# Substitutions in a minibinder against an anti-restriction protein

Target, an anti-restriction protein from Enterobacteriaceae: MKTKTSAPAVYVGTWAKYNNGSIEGCWFNDLTVFETESDFLAAARKFHKDEKDPEFMYQDYENFPSGMASEYGFNWAYVEGYRLAREEGCEDAWYAWVSNTGDTCFEQFRDAWLGGPYDSELEFAAQYVDECGFLSEVPDTVARYFDYEAFARDLFMELDFVDGHVFHR

Starting minibinder: MSVELRVRLYLAGAQRAAERAVEHGVPLEDLEAHVVAVARFLAELQRGRPRRRSVIRYEKDGKRYVWELSAEGIRKEVRDAD

The predicted pose of the binder on its target:
């Protein structure tokens, strides 16, 4: 089953409140609404304006790949890449790529992404062969014996298949 | 993916197809045509030229369609199972 992701979100409290027994805070349900990390931090400070110099604690977070968020912070580059990916309709691929590589460089993602989602490695391999036109001039009496499964196996020794998305390494 | 790797993958696929075709009694002239077709394709791949697309894909009303084209423009409609 392919993973479908949503916009990254955080619940922002403060260490001071937490240590004093309070879970007062707020959800920022779509971090991509902020143009910059500084804009996000300003909004968080406005909510916690009762503290002069709040130290934020991200008490919960959603829709981040593993390693991209914790109670101490989150990766803003992931958030920015999500926004860019959504503009092109490929946010699920971005999530999959970051999950697989840990890399949050959007240009590296775009250079690596070969398409998706596909139901299987075989589906991609068949499309790859067709798009290249490999069998178009081969006699049918030979082409019918092309072993797509063997080709797919060999192809994916060089490619990654993550949640239905295909990446070159 | 490097040209060298792509050549290797296509050669392996072409060889396997031919070996299986031989097991099923393929006429020699068809094997000859196969070799010529593979050689021509690999030469074009080495030159870096775009491959001719033989398949058109599109979506309509939530269903995916695949059309196959030949040099004569013949089309074949294929639909998802839904």
């Amino acid at each position: 089953m392919k993973t479908k992701t949503s916009a990254p979100a955080v619940y922002v409290g403060t260490w001071a409140k937490y240590n004093n027994g309070s879970i007062e805070g707020c959800w920022f349900n779509d971090l991509t609404v902020f143009e910059t990390e500084s804009d996000f931090l300003a909004a968080a400070r406005k909510f916690h304006k009762d503290e002069k110099d709040p130290e934020f604690m991200y008490q919960d977070y959603e829709n981040f790949p593993s390693g991209m968020a914790s109670e101490y912070g989150f990766n803003w580059a992931y958030v920015e890449g999500y926004r860019l990916a959504r503009e092109e309709g490929c946010e699920d691929a971005w999530y999959a790529w970051v999950s697989n590589t840990g890399d949050t460089c959007f240009e590296q993602f775009r250079d690596a992404w070969l398409g998706g989602p596909y139901d299987s490695e075989l589906e991609f391999a068949a499309q790859y062969v067709d798009e290249c036109g490999f069998l178009s001039e081969v006699p049918d009496t030979v082409a019918r014996y092309f072993d797509y499964e063997a080709f797919a196996r060999d192809l994916f020794m060089e490619l990654d298949f993550v949640d239905g998305h295909v990446f070159h390494r | 993916m490097s040209v060298e790797l792509r050549v290797r993958l296509y050669l392996a696929g072409a060889q396997r197809a031919a070996e299986r075709a031989v097991e099923h009694g393929v006429p020699l002239e068809d094997l000859e045509a196969h070799v010529v077709a593979v050689a021509r394709f690999l030469a074009e791949l080495q030159r870096g030229r775009p491959r001719r697309r033989s398949v058109i894909r599109y979506e309509k009303d939530g269903k995916r369609y695949v059309w196959e084209l030949s040099a004569e423009g013949i089309r074949k409609e294929v639909r998802d199972a839904d």

The binder has 82 residues, so every residue numbered above 100 here belongs to the target. Binder helices 1 and 2 lie across a largely nonpolar surface that includes Phe134, Val138, Pro139 and Phe146 in the target's loops and Tyr128, Val142, Tyr145, Phe151 and Leu155 in its helices. The site also contains the acidic Asp147, Asp154 and Glu158.

Each variant is made from the best design so far, the baseline, and compared with it. All structures and binding effects are computed estimates, untested by experiment.

## 1. A21E and R57L

Binder Ala21, in helix 1, sits against target Val142 and Tyr145, while Arg57, in strand 1, touches Gln127 and forms a salt bridge with Glu131. The A21E/R57L variant probably binds far less strongly than the starting design.

It cannot be placed reliably on the target. Forcing a carboxylate against nonpolar side chains is a plausible cause, though leucine also gives up the salt bridge.

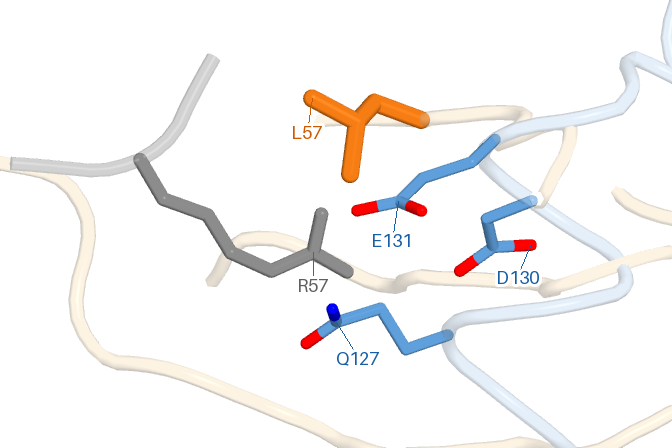
R57L overlaid on the earlier pose near target Gln127, Asp130 and Glu131, with the old side chain gray, the new one orange and target residues blue. Dashes in these pictures mark polar contacts in a single prediction; the description keeps to bonds found in a majority of the models.

## 2. R20Y and A37F

Arg20, in binder helix 1, lies against target Tyr145 and pairs with Asp147. Ala37, in helix 2, meets Glu137 and Val138. The R20Y/A37F variant's predicted binding falls far short of the baseline.

No dependable bound structure emerges. Tyrosine cannot replace arginine's charge, and phenylalanine may be too large for the space at position 37.

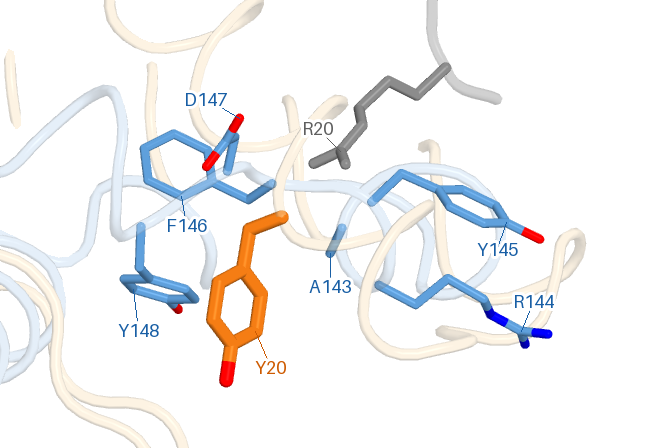
R20Y overlaid on the earlier pose, beside the target stretch from Ala143 to Tyr148.

## 3. L5A and Y10L

In binder helix 1, Leu5 touches target Glu158, and Tyr10 lies among Tyr128, Cys132, Phe134 and Phe151. The L5A/Y10L variant's affinity probably rises above that of the starting design, and it becomes the baseline.

Ala5 makes no lasting contact, and Leu10 keeps only Phe134 and Phe151. The binder resettles, bringing its Arg6 against Tyr128 and Leu155 and drawing Arg16 away from Ala150. Trimming these side chains may let the helix seat better, but neither substitution can be credited alone.

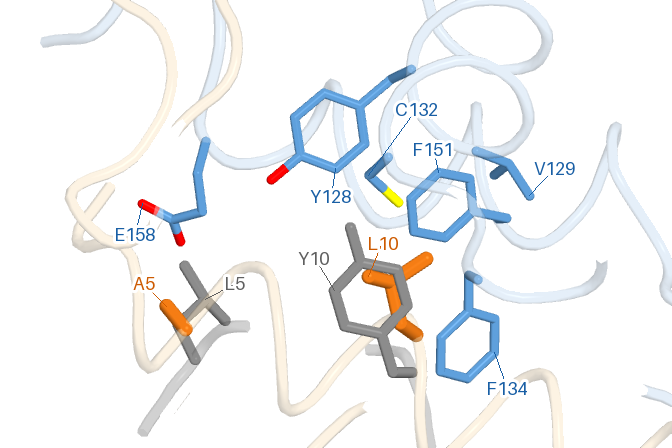
Y10L and L5A with target Tyr128, Cys132, Phe134, Phe151 and Glu158.

## 4. H34F and I56M

His34, in binder helix 2, rests on target Val138 and Val142, whereas Ile56, in strand 1, has no regular partner on the target. The H34F/I56M variant is predicted to be a better binder than the baseline, so both substitutions carry forward.

Phe34 covers the same valines, and Met56 stays out of the interface. As the binder moves, Arg16 regains Ala150 and Arg20 hydrogen bonds to the Tyr145 backbone, while Arg6 withdraws from Tyr128 and Leu155. The valines probably prefer a nonpolar neighbor to histidine, although I56M may contribute indirectly.

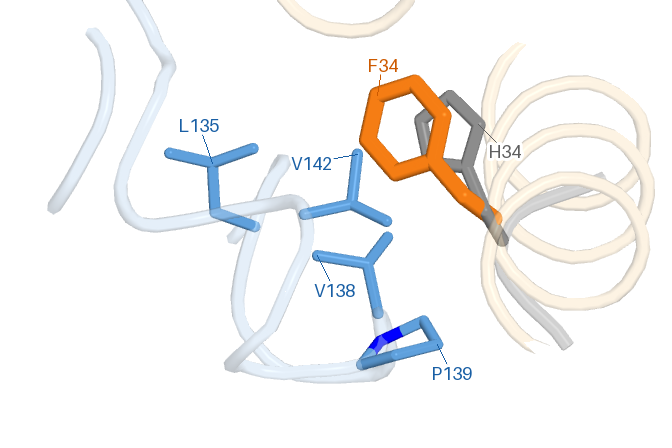
H34F with target Leu135, Val138, Pro139 and Val142.

## 5. R6I and D30H

Binder Arg6, in helix 1, now only grazes target Tyr128, and Asp30, in helix 2, hydrogen bonds to Thr141. The R6I/D30H variant probably binds about as strongly as the baseline, which is kept.

Ile6 settles against Tyr128, and His30 preserves the hydrogen bond while leaning on Thr141. Elsewhere, binder Leu9 gains Phe151, but Ala14 loses Phe134 and Val26 loses Tyr145. These changes may simply cancel.

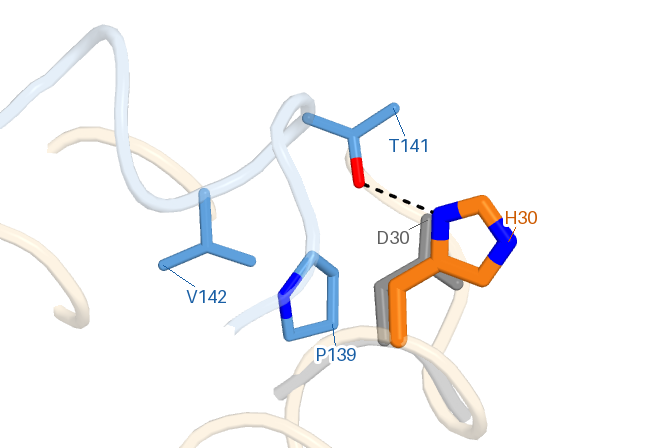
D30H with target Pro139, Thr141 and Val142.

## 6. R20E and F34V

Binder Arg20 holds target Asp147 by a salt bridge and the Tyr145 backbone by a hydrogen bond, and Phe34 covers Val138 and Val142. In predicted binding, the R20E/F34V variant underperforms the baseline by a wide margin.

Its position on the target is too uncertain to read contacts from. Glutamate would face Asp147 with a like charge, making repulsion a likely explanation, though this variant cannot separate that from the loss of the ring.

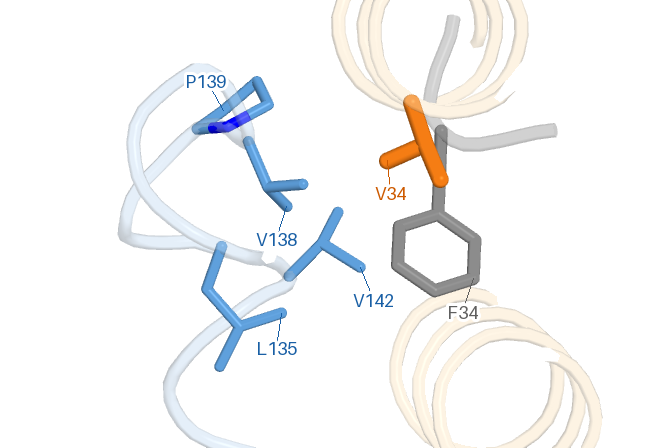
F34V with target Leu135, Val138, Pro139 and Val142.

## 7. L10M and F34V

Binder Leu10 contacts target Phe134 and Phe151, and Phe34 again starts on Val138 and Val142. The L10M/F34V variant's affinity probably stays about level with the baseline, and neither substitution is adopted.

Val34 reaches only Val142, while Met10 extends to Tyr128, Val129 and Cys132 as well as the phenylalanines. The binder shifts, and Arg20 loses its backbone hydrogen bond. Valine thus seems tolerable at position 34, at least alongside Met10, which points to R20E as the main problem in variant 6.

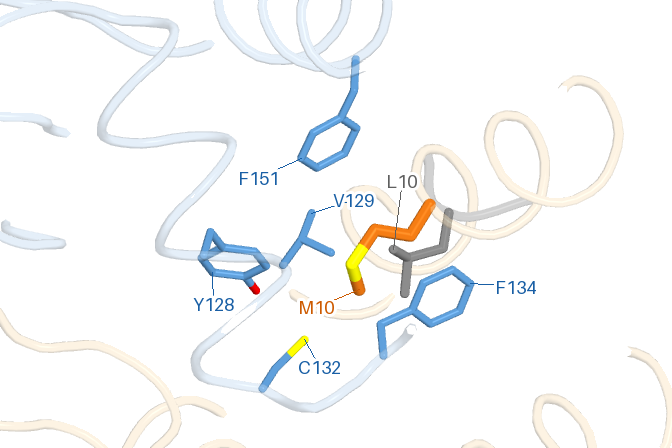
L10M with target Tyr128, Val129, Cys132, Phe134 and Phe151.

## 8. L31I and F41L

In binder helix 2, Leu31 just brushes target Val142, and Phe41 spreads over Cys132, Gly133 and Phe134. The L31I/F41L variant is expected to be a worse binder than the baseline.

Ile31 remains marginal, and Leu41 retains only Phe134. Glycine leaves its backbone accessible to a flat ring, so the reduced coverage at position 41 is the likelier cause.

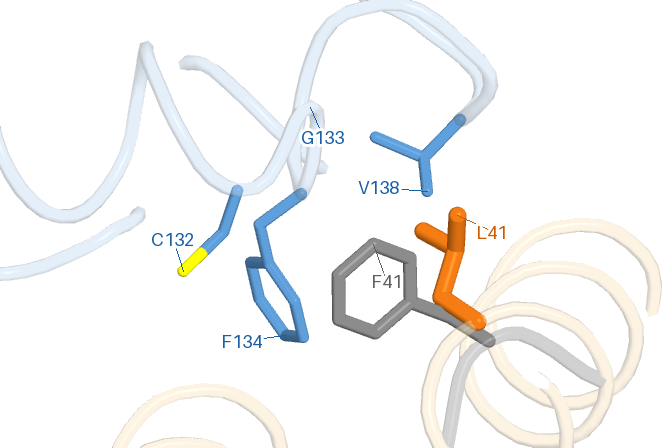
F41L with target Cys132, Gly133, Phe134 and Val138.

## 9. R16L and F34L

Arg16, in binder helix 1, lies on target Ala150 and forms a salt bridge with Asp154, while Phe34 sits on Val138 and Val142. The R16L/F34L variant probably binds much less strongly than the baseline.

Leu34 still meets both valines, but Leu16 disengages. The binder repositions, gaining a salt bridge from Arg40 to Glu137 but losing Arg20's hydrogen bond to Tyr145. Since even valine can be tolerated at position 34, losing the Asp154 pairing probably matters more.

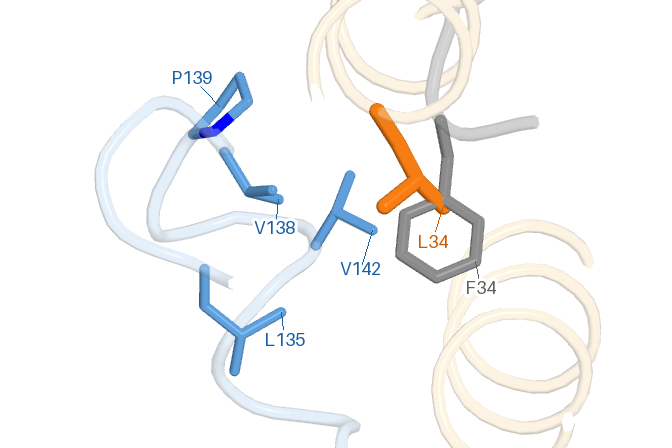
F34L with target Leu135, Val138, Pro139 and Val142.

## 10. R16K and L42F

Binder Arg16 engages target Ala150 and Asp154, and Leu42, in helix 2, skims Phe134. The R16K/L42F variant's modeled binding trails the baseline.

Neither new side chain holds on to the target, and in the altered pose binder Val38 slips off Phe134. Lysine keeps the charge, so arginine's reach and guanidinium group may be what Asp154 needs. The added bulk at position 42 could also be responsible.

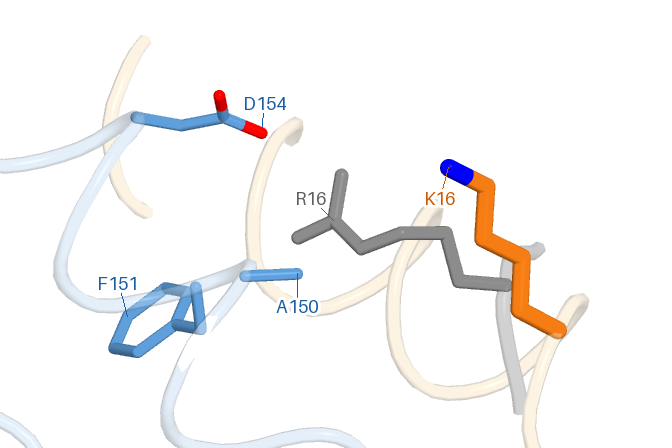
R16K with target Ala150, Phe151 and Asp154.

## 11. A33V and V38K

In binder helix 2, Ala33 abuts target Pro139 and Val38 touches Phe134. The A33V/V38K variant's affinity probably sinks far below the baseline.

There is no trustworthy complex to inspect. Burying a lysine beside Phe134 would be costly, and a branched valine may crowd Pro139.

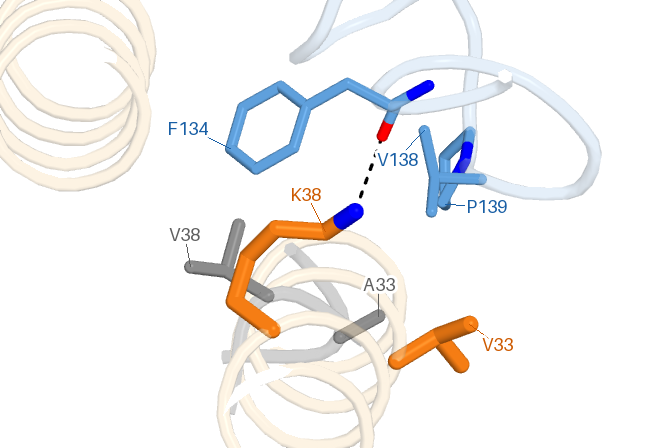
V38K and A33V with target Phe134, Val138 and Pro139.

## 12. M1L and R6Y

Met1, at the binder's N terminus, contacts target Leu155, and Arg6 lies at the fringe of Tyr128. The M1L/R6Y variant is predicted to be a weaker binder than the baseline.

Leu1 moves to Glu158, and Tyr6 rests against Tyr128. Farther along the binder, Arg16 leaves Ala150, Arg20 fits less closely against Asp147, and Val26 leaves Tyr145. The new packing at one end of helix 1 may unseat the rest.

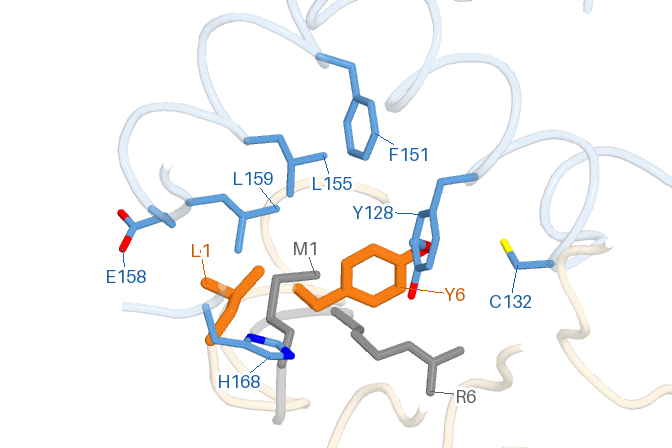
M1L and R6Y with target Tyr128, Phe151, Leu155 and Glu158.

## 13. R20N and L31W

Binder Arg20 ties together target Tyr145 and Asp147, while Leu31 hardly reaches Val142. The R20N/L31W variant probably binds far more weakly than the baseline.

Asn20 keeps both the packing and the backbone hydrogen bond with Tyr145 but loses Asp147. Trp31 finds no consistent partner, and the binder moves. This suggests that the salt bridge is central to arginine's role, though the bulky tryptophan may share the blame.

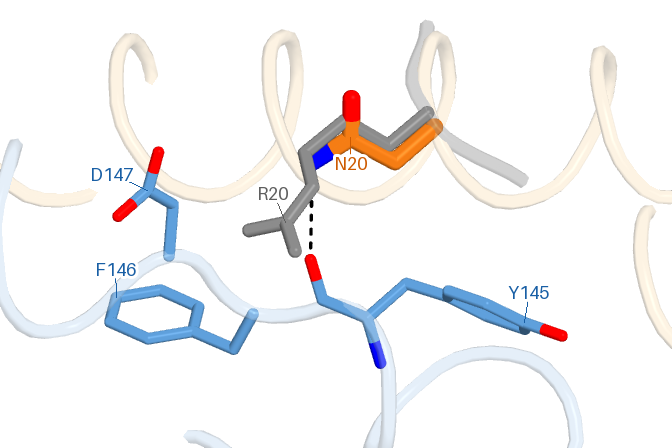
R20N with target Tyr145, Phe146 and Asp147.

## 14. V26S and V38F

Val26, in the loop between the binder's helices, touches target Thr141 and Tyr145, and Val38 meets Phe134. The V26S/V38F variant's binding is expected to underperform the baseline.

Ser26 hydrogen bonds to the Thr141 backbone but gives up Tyr145. Phe38 still touches Phe134, yet binder Leu10 loses that ring, and Arg20 loses its backbone hydrogen bond. The larger residue at 38 may displace the binder, and serine's new bond apparently does not make up the loss.

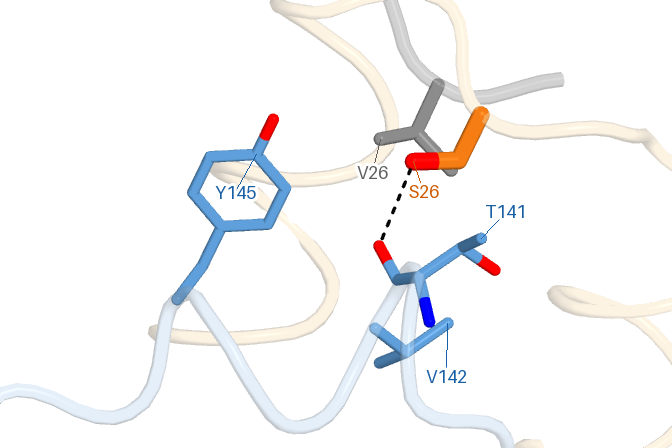
V26S with target Thr141, Val142 and Tyr145.

## 15. R20V and A33E

Binder Arg20 grips target Tyr145 and Asp147, and Ala33 lies against Pro139. The R20V/A33E variant's affinity probably drops far below the baseline.

No convincing binding mode is found. Valine cannot pair with Asp147, and glutamate would put charge and bulk where a methyl group meets proline. Either could account for the result.

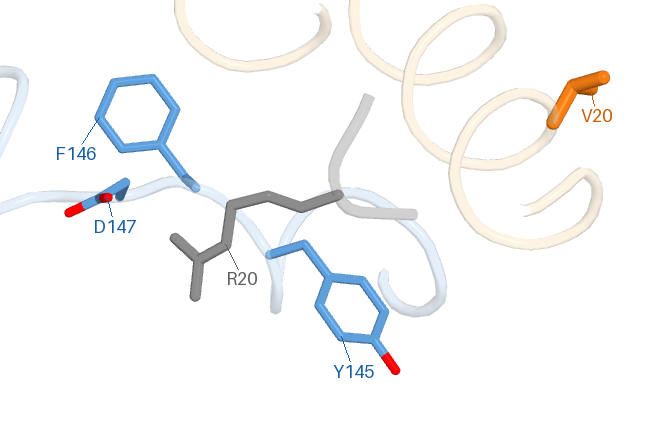
R20V overlaid on the earlier pose, with target Tyr145, Phe146 and Asp147.

## 16. R6Q and V22A

In binder helix 1, Arg6 makes only glancing contact with target Tyr128, and Val22 has no persistent contact. The R6Q/V22A variant is predicted to be a better binder than the baseline and replaces it.

Gln6 hydrogen bonds to Tyr128, while Ala22 stays off the interface. Isoleucine and tyrosine both reach Tyr128 in variants that bring no gain, so the polar bond may be what helps. An indirect effect of V22A remains possible.

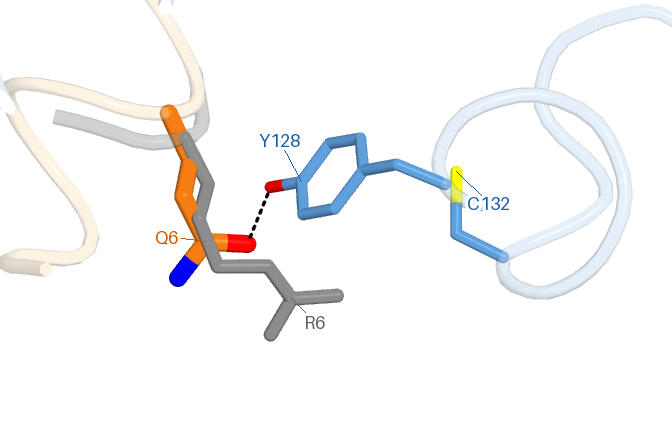
R6Q with target Tyr128 and Cys132.

## The best design and what the target wants

Variant 16 is the best overall. It carries L5A, R6Q, Y10L, V22A, H34F and I56M, has a confidently modeled interface, and is predicted to bind far better than the starting design.

Final sequence: MSVEAQVRLLLAGAQRAAERAAEHGVPLEDLEAFVVAVARFLAELQRGRPRRRSVMRYEKDGKRYVWELSAEGIRKEVRDAD

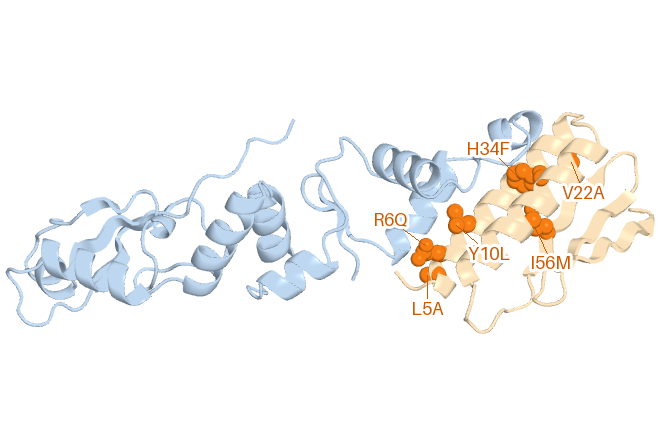
The final complex, with the target pale blue, the binder pale orange and the side chains that differ from the start as orange spheres.

The predictions favor arginines at binder positions 16 and 20, paired with target Asp154 and Asp147. Every variant replacing either fares worse, even with lysine at 16, although each also carries a second substitution.

They also favor a fitted nonpolar center: leucine or methionine at 10 against Phe134 and Phe151, a nonpolar residue such as phenylalanine at 34 over Val138 and Val142, and a ring at 41 across Cys132 to Phe134. Alanines at 21, 33 and 37 and valines at 26 and 38 appear to suit the closer approaches. At the edges, the favored design offers hydrogen bonds from Gln6 to Tyr128 and from Asp30 to Thr141.

The modeled results argue against an acid facing Asp147, charges against Phe134, Pro139 or Val142, and extra bulk where small residues already meet the target. They also caution against gaining a local contact at the cost of moving the binder off its existing ones.